Scientist: The target is the probable metallophosphoesterase MTH_1774, from Methanobacteriales.
Target sequence: MLIGVISDTHIPDRASEIPEAVFDAFRDVELILHAGDLTSPDILTELETLAPVECVQGNMDRHYGIETPRSRLFEIESFRVGLIHGEVYPRGDTQQLRYLGLELGADVLISGHTHQPFIRELEDMVLLNPGSPTVPRLTDPSVMVLRIDGEKLDAEIIRTGAPVCRSLNFRR
Starting binder, the first working design: RYRAVSEDEVVLRLIARVLSFLVDGGPDLPAAERRLIRDYLGDEPPRGRFVRRSRRVLRRVARRAQ

In silico complex, binder last:
Amino acid sequence: MLIGVISDTHIPDRASEIPEAVFDAFRDVELILHAGDLTSPDILTELETLAPVECVQGNMDRHYGIETPRSRLFEIESFRVGLIHGEVYPRGDTQQLRYLGLELGADVLISGHTHQPFIRELEDMVLLNPGSPTVPRLTDPSVMVLRIDGEKLDAEIIRTGAPVCRSLNFRR
Amino acid sequence: RYRAVSEDEVVLRLIARVLSFLVDGGPDLPAAERRLIRDYLGDEPPRGRFVRRSRRVLRRVARRAQ
């Protein structure tokens, strides 16, 4: 299954539109996961032109009256994929994110909030953050493409301002 | 080819895993998960930490029952 992973779009509160590179990166995805901070429900409608969209509430979404669950769990083939905005202290702390993944029962946890993409393989969990396609923090704008085939997982960070990639191949 | 797990089921799965660990060490849990649960509970006396975390879980269940 090919999955688009996106977070922290901040439209319209901090950016004006979804970059065209997002639609190009997500052309063949079968599902889109949004880790929160939309900040308009119109973003979901735009992304839904590509594939079904599942989302969670970010810290800014509450201010705009967007009522979505704070966290969700999906079963995708053999993986339990958690989706959460990731408001932890310290910001982006790996151990605090692991505890949120434990609470969800996830073996893959997707978070946002930091506007900085990462892929971190732990013994018990894979942690993923797509960054922000619009308002990155001290990095390039990005989204993520996740491929799940049985017990195989591949993750790739795609820069939406320049074509530079990072990836993970994981088998369990 | 994907399924959303309900919030109730997520909570019940968490309760079951934590209780399995506290009752008999969670022999059916993966070793990595047992280590993670032990670390999550911390070095505090199990009674104190268990009570605080169990109350958090119970509060979530109580809110949904309303």
């Amino acid at each position: 299954m090919l999955i688009g992973v996106i977070s922290d779009t901040h439209i319209p509160d901090r950016a004006s539109e979804i970059p065209e590179a997002v639609f190009d990166a997500f052309r063949d995805v079968e599902l889109i996961l949004h880790a929160g901070d939309l900040t308009s429900p119109d973003i979901l409608t735009e992304l839904e032109t590509l594939a079904p969209v599942e989302c969670v509430q970010g810290n800014m979404d509450r201010h705009y009256g967007i009522e979505t669950p704070r966290s969700r769990l999906f079963e995708i083939e053999s993986f339990r994929v958690g989706l959460i905005h990731g408001e932890v202290y310290p910001r982006g702390d790996t151990q605090q994110l692991r505890y949120l993944g434990l609470e969800l029962g996830a073996d893959v946890l997707i978070s946002g909030h930091t506007h900085q993409p990462f892929i971190r393989e732990l013994e018990d969990m894979v942690l993923l953050n797509p960054g922000s396609p619009t308002v990155p923090r001290l990095t390039d704008p990005s989204v993520m493409v996740l491929r799940i085939d049985g017990e195989k997982l591949d993750a790739e960070i795609i820069r939406t301002g320049a074509p530079v990639c990072r990836s993970l191949n994981f088998r369990r | 080819r994907y399924r959303a797990v309900s919030e109730d089921e997520v909570v019940l799965r968490l309760i079951a895993r934590v209780l399995s660990f506290l009752v008999d060490g969670g022999p059916d849990l993966p070793a990595a998960e047992r280590r993670l649960i032990r670390d999550y509970l911390g070095d505090e006396p199990p009674r104190g930490r268990f009570v605080r975390r169990s109350r958090r879980v119970l509060r979530r269940v109580a809110r949904r029952a309303q």
The structures and the effects on binding discussed here are all computed, expected from a structure prediction model rather than measured, and real binding may not follow them.

Scientist: Take Y2, in the loop at the start of the binder. Does Y2->E impair binding to the target?

Colleague: Yes, by a wide margin in the prediction. In the working design, Y2 nestles among the target's M1, L31, F74 and I76 and hydrogen-bonds to its E54. With E2 the model no longer places the binder with confidence, so no new contacts can be read. A likely reason is that a negative charge suits neither those greasy neighbours nor acidic E54. Y2 stays.

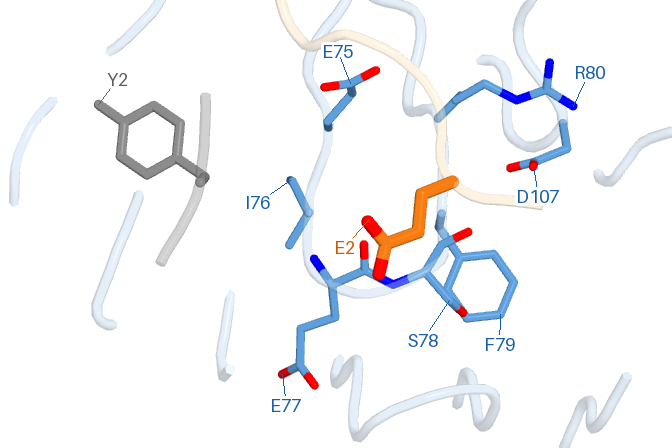
Close-up of Y2->E laid onto the earlier design's pose, with the old side chain gray, the new one orange and target residues including E75, I76, E77 and F79 blue. Here and below, any dashes link polar atoms that lie close in one sampled model; the discussion ignores those that don't recur across predictions.

Scientist: Next door, what's the binding outcome of R3->L?

Colleague: A large predicted reduction. R3 does two things at target E75: its side chain forms a salt bridge, and its backbone hydrogen-bonds with the target's backbone. L3 has no charge to offer E75, which probably accounts for at least part of the loss. Here too the model fails to settle on a reliable placement, so the fate of the backbone bond is unknown. The working design keeps R3.

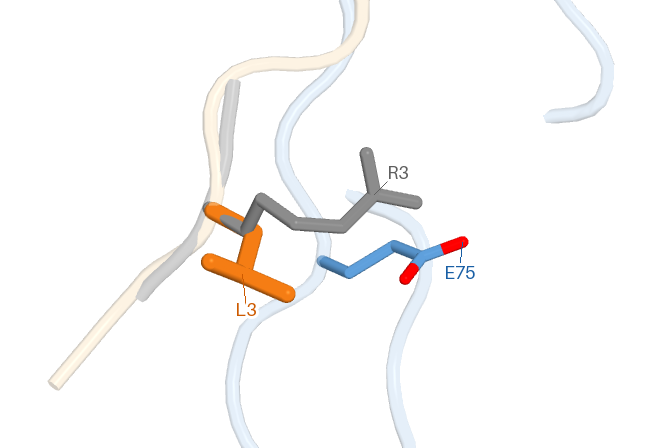
Close-up of R3->L, with target residue E75 drawn.

Scientist: Moving to helix 2, does E33->K strengthen how the binder holds onto the target?

Colleague: No, predicted binding gets much weaker. E33 only grazes target L102, and K33 finds no lasting contact. The larger change is around it: the binder shifts, L36 leaves target Y99, and Y40 loses both its packing and its hydrogen bond at target E103. E33's own slight contact is too small to explain a drop of this size. E33 is retained.

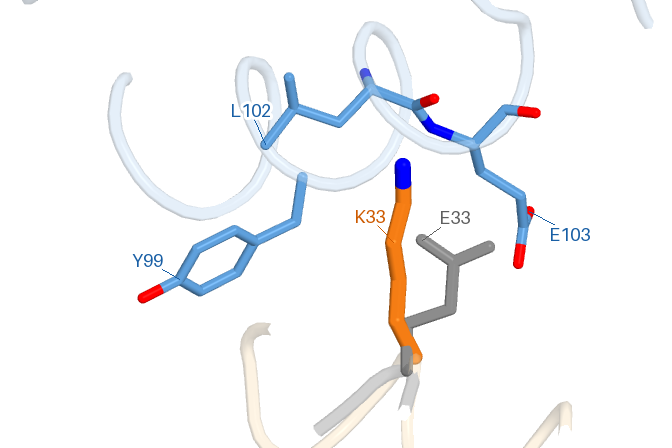
Close-up of E33->K, the old binder laid onto the new pose, with target residues Y99, L102 and E103 drawn.

Scientist: Which direction does binding move with I37->K, on the same helix?

Colleague: Steeply downward, according to the prediction. I37 rests against target L102, a greasy pairing. K37 makes no stable contact, and the mutant also loses L36's packing against Y99 and Y40's hydrogen bond to E103. The simplest inference is that a charged side chain is a poor partner for leucine. I37 remains.

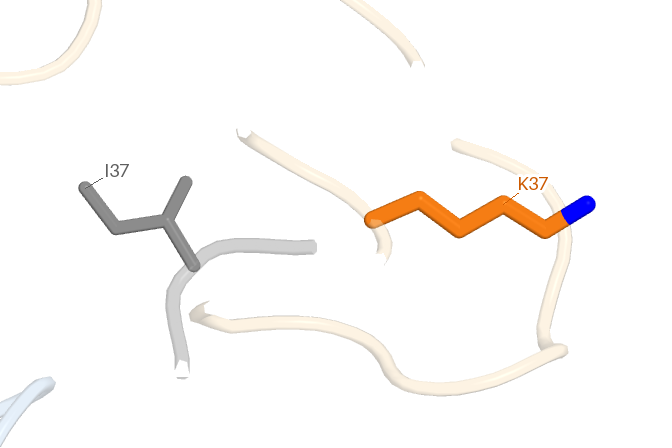
Close-up of I37->K, the old binder laid onto the new pose; no target residue is close enough to be drawn.

Scientist: Back at position 33, is binding enhanced by the E33->D mutant, which keeps the negative charge?

Colleague: No, it is predicted to be diminished, though less drastically than with K33. D33 loses the light touch on L102, and L36 again comes away from Y99. Aspartate is shorter than glutamate, which may be why it falls short, so keeping the charge is evidently not enough. The working design is unchanged.

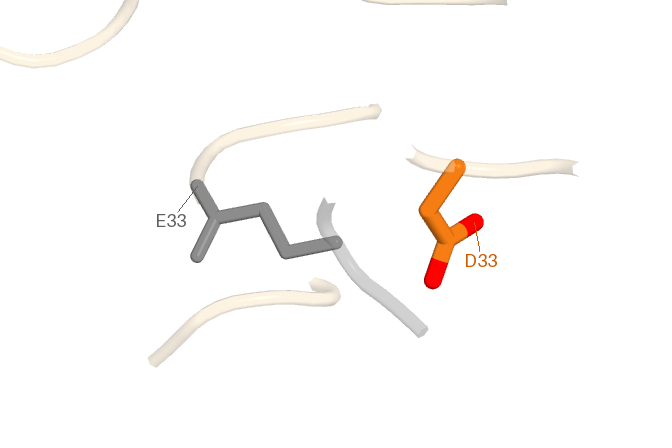
Close-up of E33->D, the old binder laid onto the new pose; no target residue is close enough to be drawn.

Scientist: Would V10->A, in helix 1, be a gain or a loss for binding?

Colleague: A loss, and a large one in the model. V10 fits against target L73 and L104. Alanine is still nonpolar but smaller, so it probably covers less of that greasy surface. The predicted placement of the mutant is too uncertain to show what replaces those contacts. V10 stays.

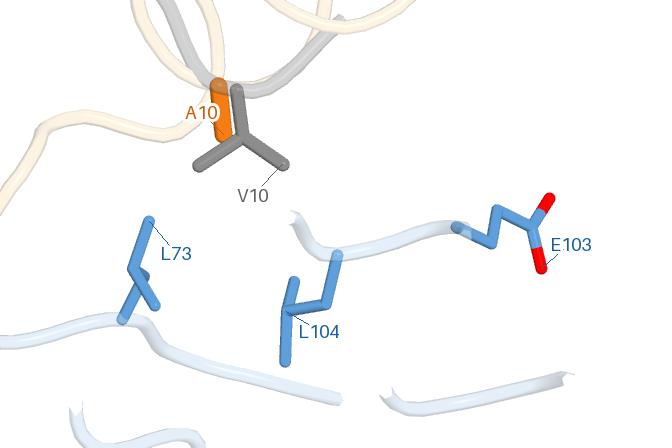
Close-up of V10->A, with target residues L73, E103 and L104 drawn.

Scientist: Does Y2->I impair binding? It swaps the tyrosine for a side chain that is purely greasy.

Colleague: Yes, severely, by the prediction. I2 should tolerate M1, L31, F74 and I76, but it has no hydroxyl for the hydrogen bond to E54 and no aromatic ring. Either lack could matter, and the model gives no dependable pose to separate them. Y2 is kept.

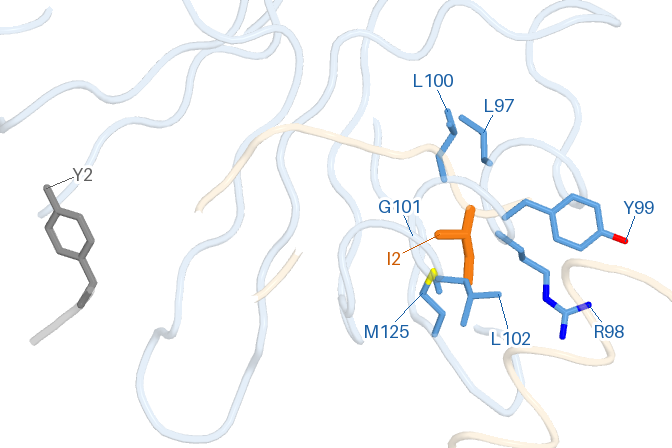
Close-up of Y2->I laid onto the earlier design's pose, with target residues including R98, Y99, L102 and M125 drawn.

Scientist: What's the binding outcome of E33->S?

Colleague: A predicted reduction, plain rather than drastic. S33 has no steady contact with the target. L36 loses Y99, and Y40 loses its packing and hydrogen bond at E103. Serine is small and uncharged, so it may simply be a poor stand-in for glutamate, but the contacts don't show what E33 itself contributes. It stays in place.

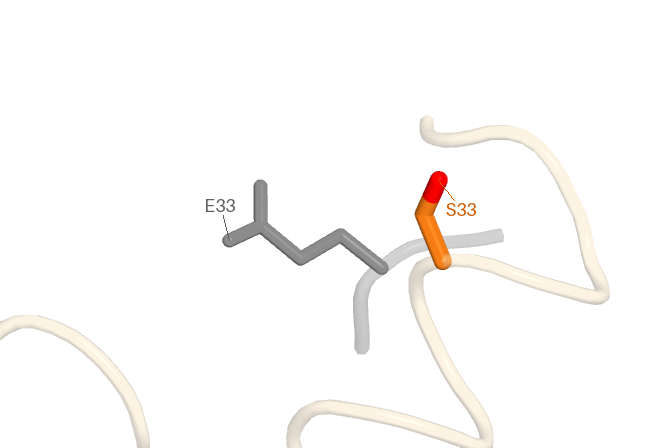
Close-up of E33->S, the old binder laid onto the new pose; no target residue is close enough to be drawn.

Scientist: Does Y2->P strengthen the binder's hold on the target?

Colleague: No, predicted binding gets far weaker. Like I2, P2 lacks both the aromatic ring and the hydroxyl that reaches E54, which is the likeliest reason. Once more the model gives no trustworthy placement. The working design still carries Y2.

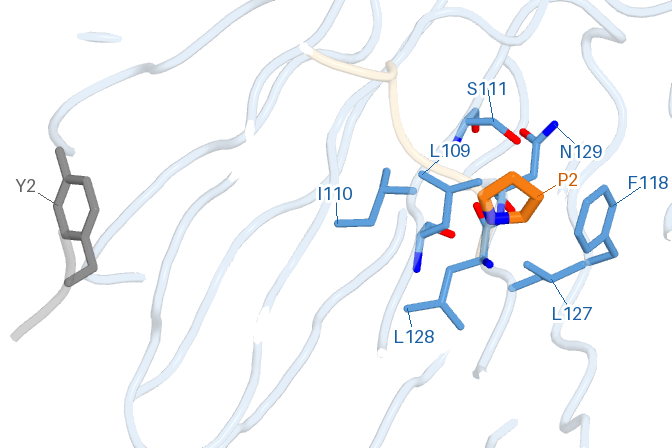
Close-up of Y2->P laid onto the earlier design's pose, with target residues including L109, I110, F118 and L127 drawn.

Scientist: Which direction does binding move with A32->L, in helix 2?

Colleague: Downward, in the prediction. A32 sits close against target E123 and D124. L32 holds no steady contact, the binder shifts, and L36 and Y40 lose their contacts with Y99 and E103. The shift also leaves the binder's R13 near target R80, two like charges. Leucine is probably too bulky for a spot that alanine fills. A32 is kept.

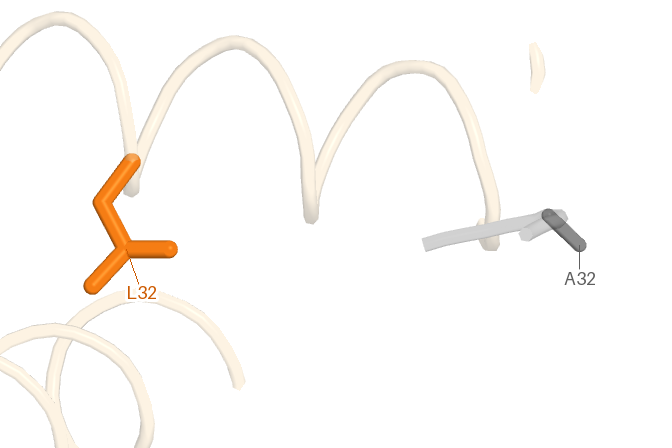
Close-up of A32->L, the old binder laid onto the new pose; no target residue is close enough to be drawn.

Scientist: Is binding enhanced by the L14->F mutant, in helix 1?

Colleague: Yes, enhanced, by a clear predicted step. L14 touches only target E103, while F14 reaches L102 as well. The binder's R49 also gains a salt bridge with E103. The larger aromatic side chain plausibly covers more of the target. F14 is carried forward, so the working design now has it.

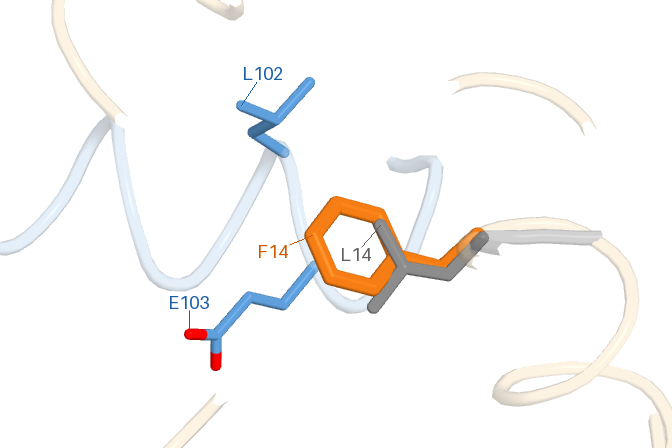
Close-up of L14->F, with target residues L102 and E103 drawn.

Scientist: On that new working design, would F14->H be a gain or a loss?

Colleague: A loss, predicted to be large. H14 still touches E103 but no longer L102. R17's side chain gains a hydrogen bond to the backbone of E103, yet A32 leaves E123 and D124, and R35 loses its salt bridge with E123. Histidine is also a ring, but a more polar one, which probably suits L102 less well. F14 stays.

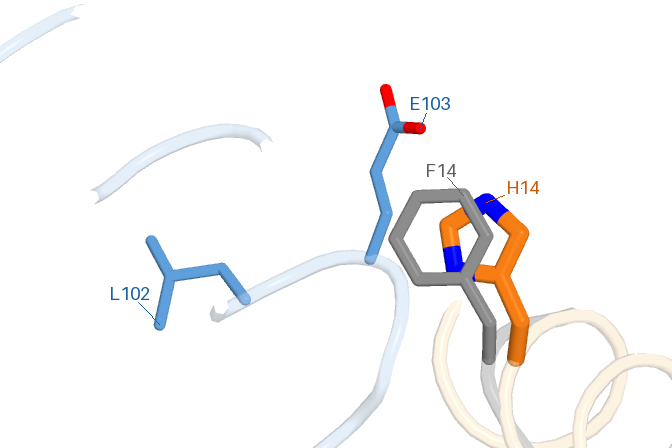
Close-up of F14->H, with target residues L102 and E103 drawn.

Scientist: Does A32->L impair binding now that F14 is present?

Colleague: Yes, heavily, in the model. This time L32 does find partners, target Y99 and L102, but the binder moves to a different pose. F14 loses L102, L36 loses R98, and R35 loses its salt bridge with E123. Excess bulk again seems the likeliest cause, with the new greasy contacts failing to compensate. A32 remains.

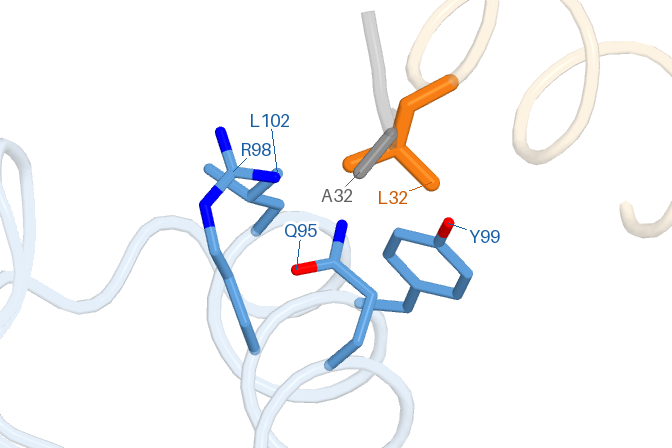
Close-up of A32->L with F14 present, the old binder laid onto the new pose, with target residues Q95, R98, Y99 and L102 drawn.

Scientist: What's the binding outcome of R1->L, at the very start of the chain?

Colleague: No meaningful shift is predicted. R1 only brushes target M1, I76 and E77, and L1 brushes the same three plus E75. With such light contact either way, the side chain probably matters little. The edit isn't adopted, and R1 stays.

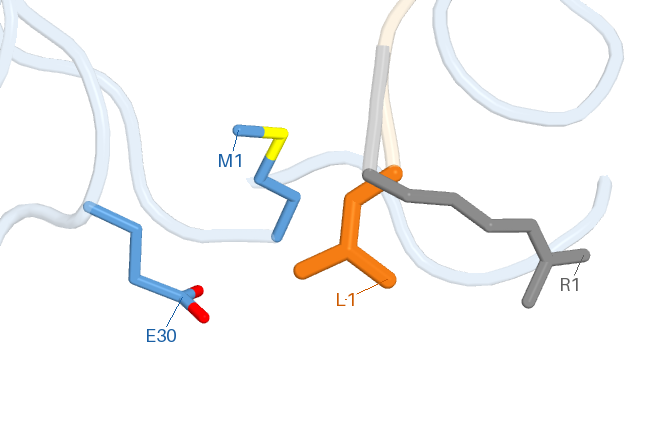
Close-up of R1->L, with target residues M1 and E30 drawn.

Scientist: Does E33->L strengthen binding, given that L102 is nearby?

Colleague: No, it is predicted to get much weaker. L33 makes no stable contact with L102 or anything else on the target. The binder shifts, F14 loses L102, and A32 loses E123 and D124. So grease doesn't replace glutamate here, and the contacts still leave the reason open. E33 stays.

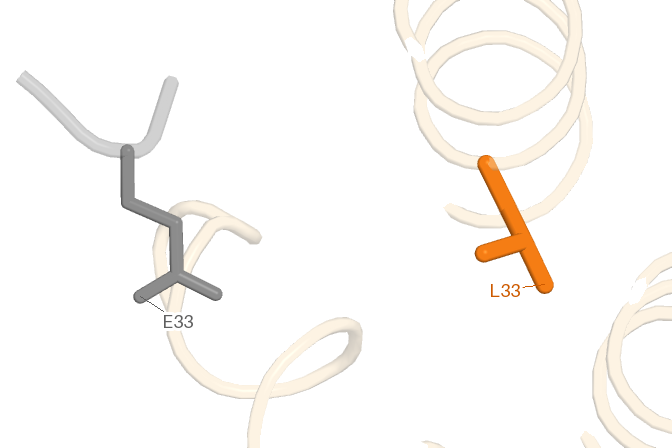
Close-up of E33->L, the old binder laid onto the new pose; no target residue is close enough to be drawn.

Scientist: Which direction does binding move with P46->L, in helix 3?

Colleague: Upward, by a clear predicted step. P46 has no steady contact with the target, whereas L46 packs against Y99. E33 now rests more firmly on L102, while A32 gives up D124 but keeps E123. A greasy side chain meeting an aromatic one is a plausible source of the gain. L46 joins F14 in the working design.

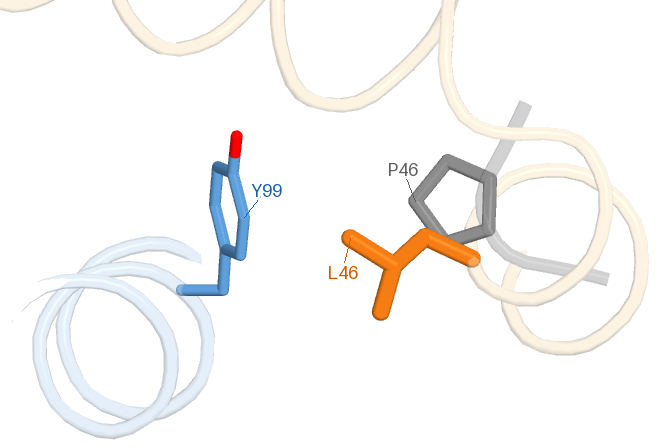
Close-up of P46->L, with target residue Y99 drawn.

Scientist: Where does that leave the design?

Colleague: The best design overall is the start plus L14->F and P46->L, and its predicted binding is far better than the start's.
Final design: RYRAVSEDEVVLRFIARVLSFLVDGGPDLPAAERRLIRDYLGDEPLRGRFVRRSRRVLRRVARRAQ

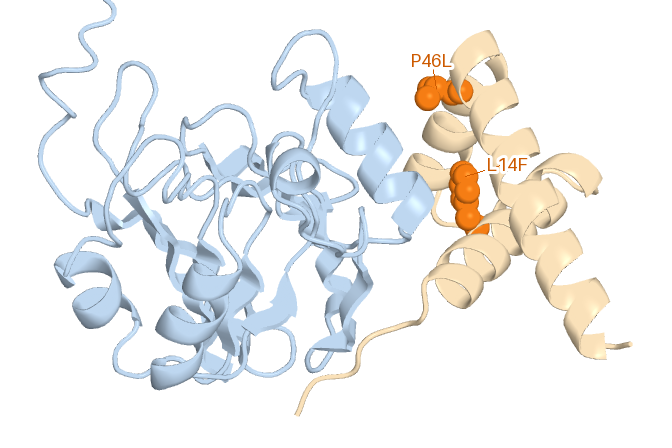
The whole final complex, target pale blue and binder pale orange, with the side chains that differ from the start as orange spheres.

Scientist: So what does this target want from a binder?

Colleague: The predictions favor a tyrosine at position 2, greasy enough for M1, L31, F74 and I76 and able to hydrogen-bond with E54; acid, isoleucine and proline all fail there. Position 3 wants arginine for E75. Position 10 wants a greasy side chain larger than alanine, against L73 and L104.

Around Y99 and L102, the model favors nonpolar side chains: phenylalanine at 14, isoleucine at 37 and leucine at 46. Avoid lysine at 37 and histidine at 14. Position 32 should stay small, since leucine fails in both backgrounds. Position 33 should stay glutamate: lysine, aspartate, serine and leucine all do worse, for reasons the contacts don't settle. Position 1 looks tolerant, at least of leucine.

The target's acidic E75, E103 and E123 also meet arginines at 13, 35, 49 and 53. Keeping those positive charges is sensible, but none of these positions was edited, so their individual worth is an inference.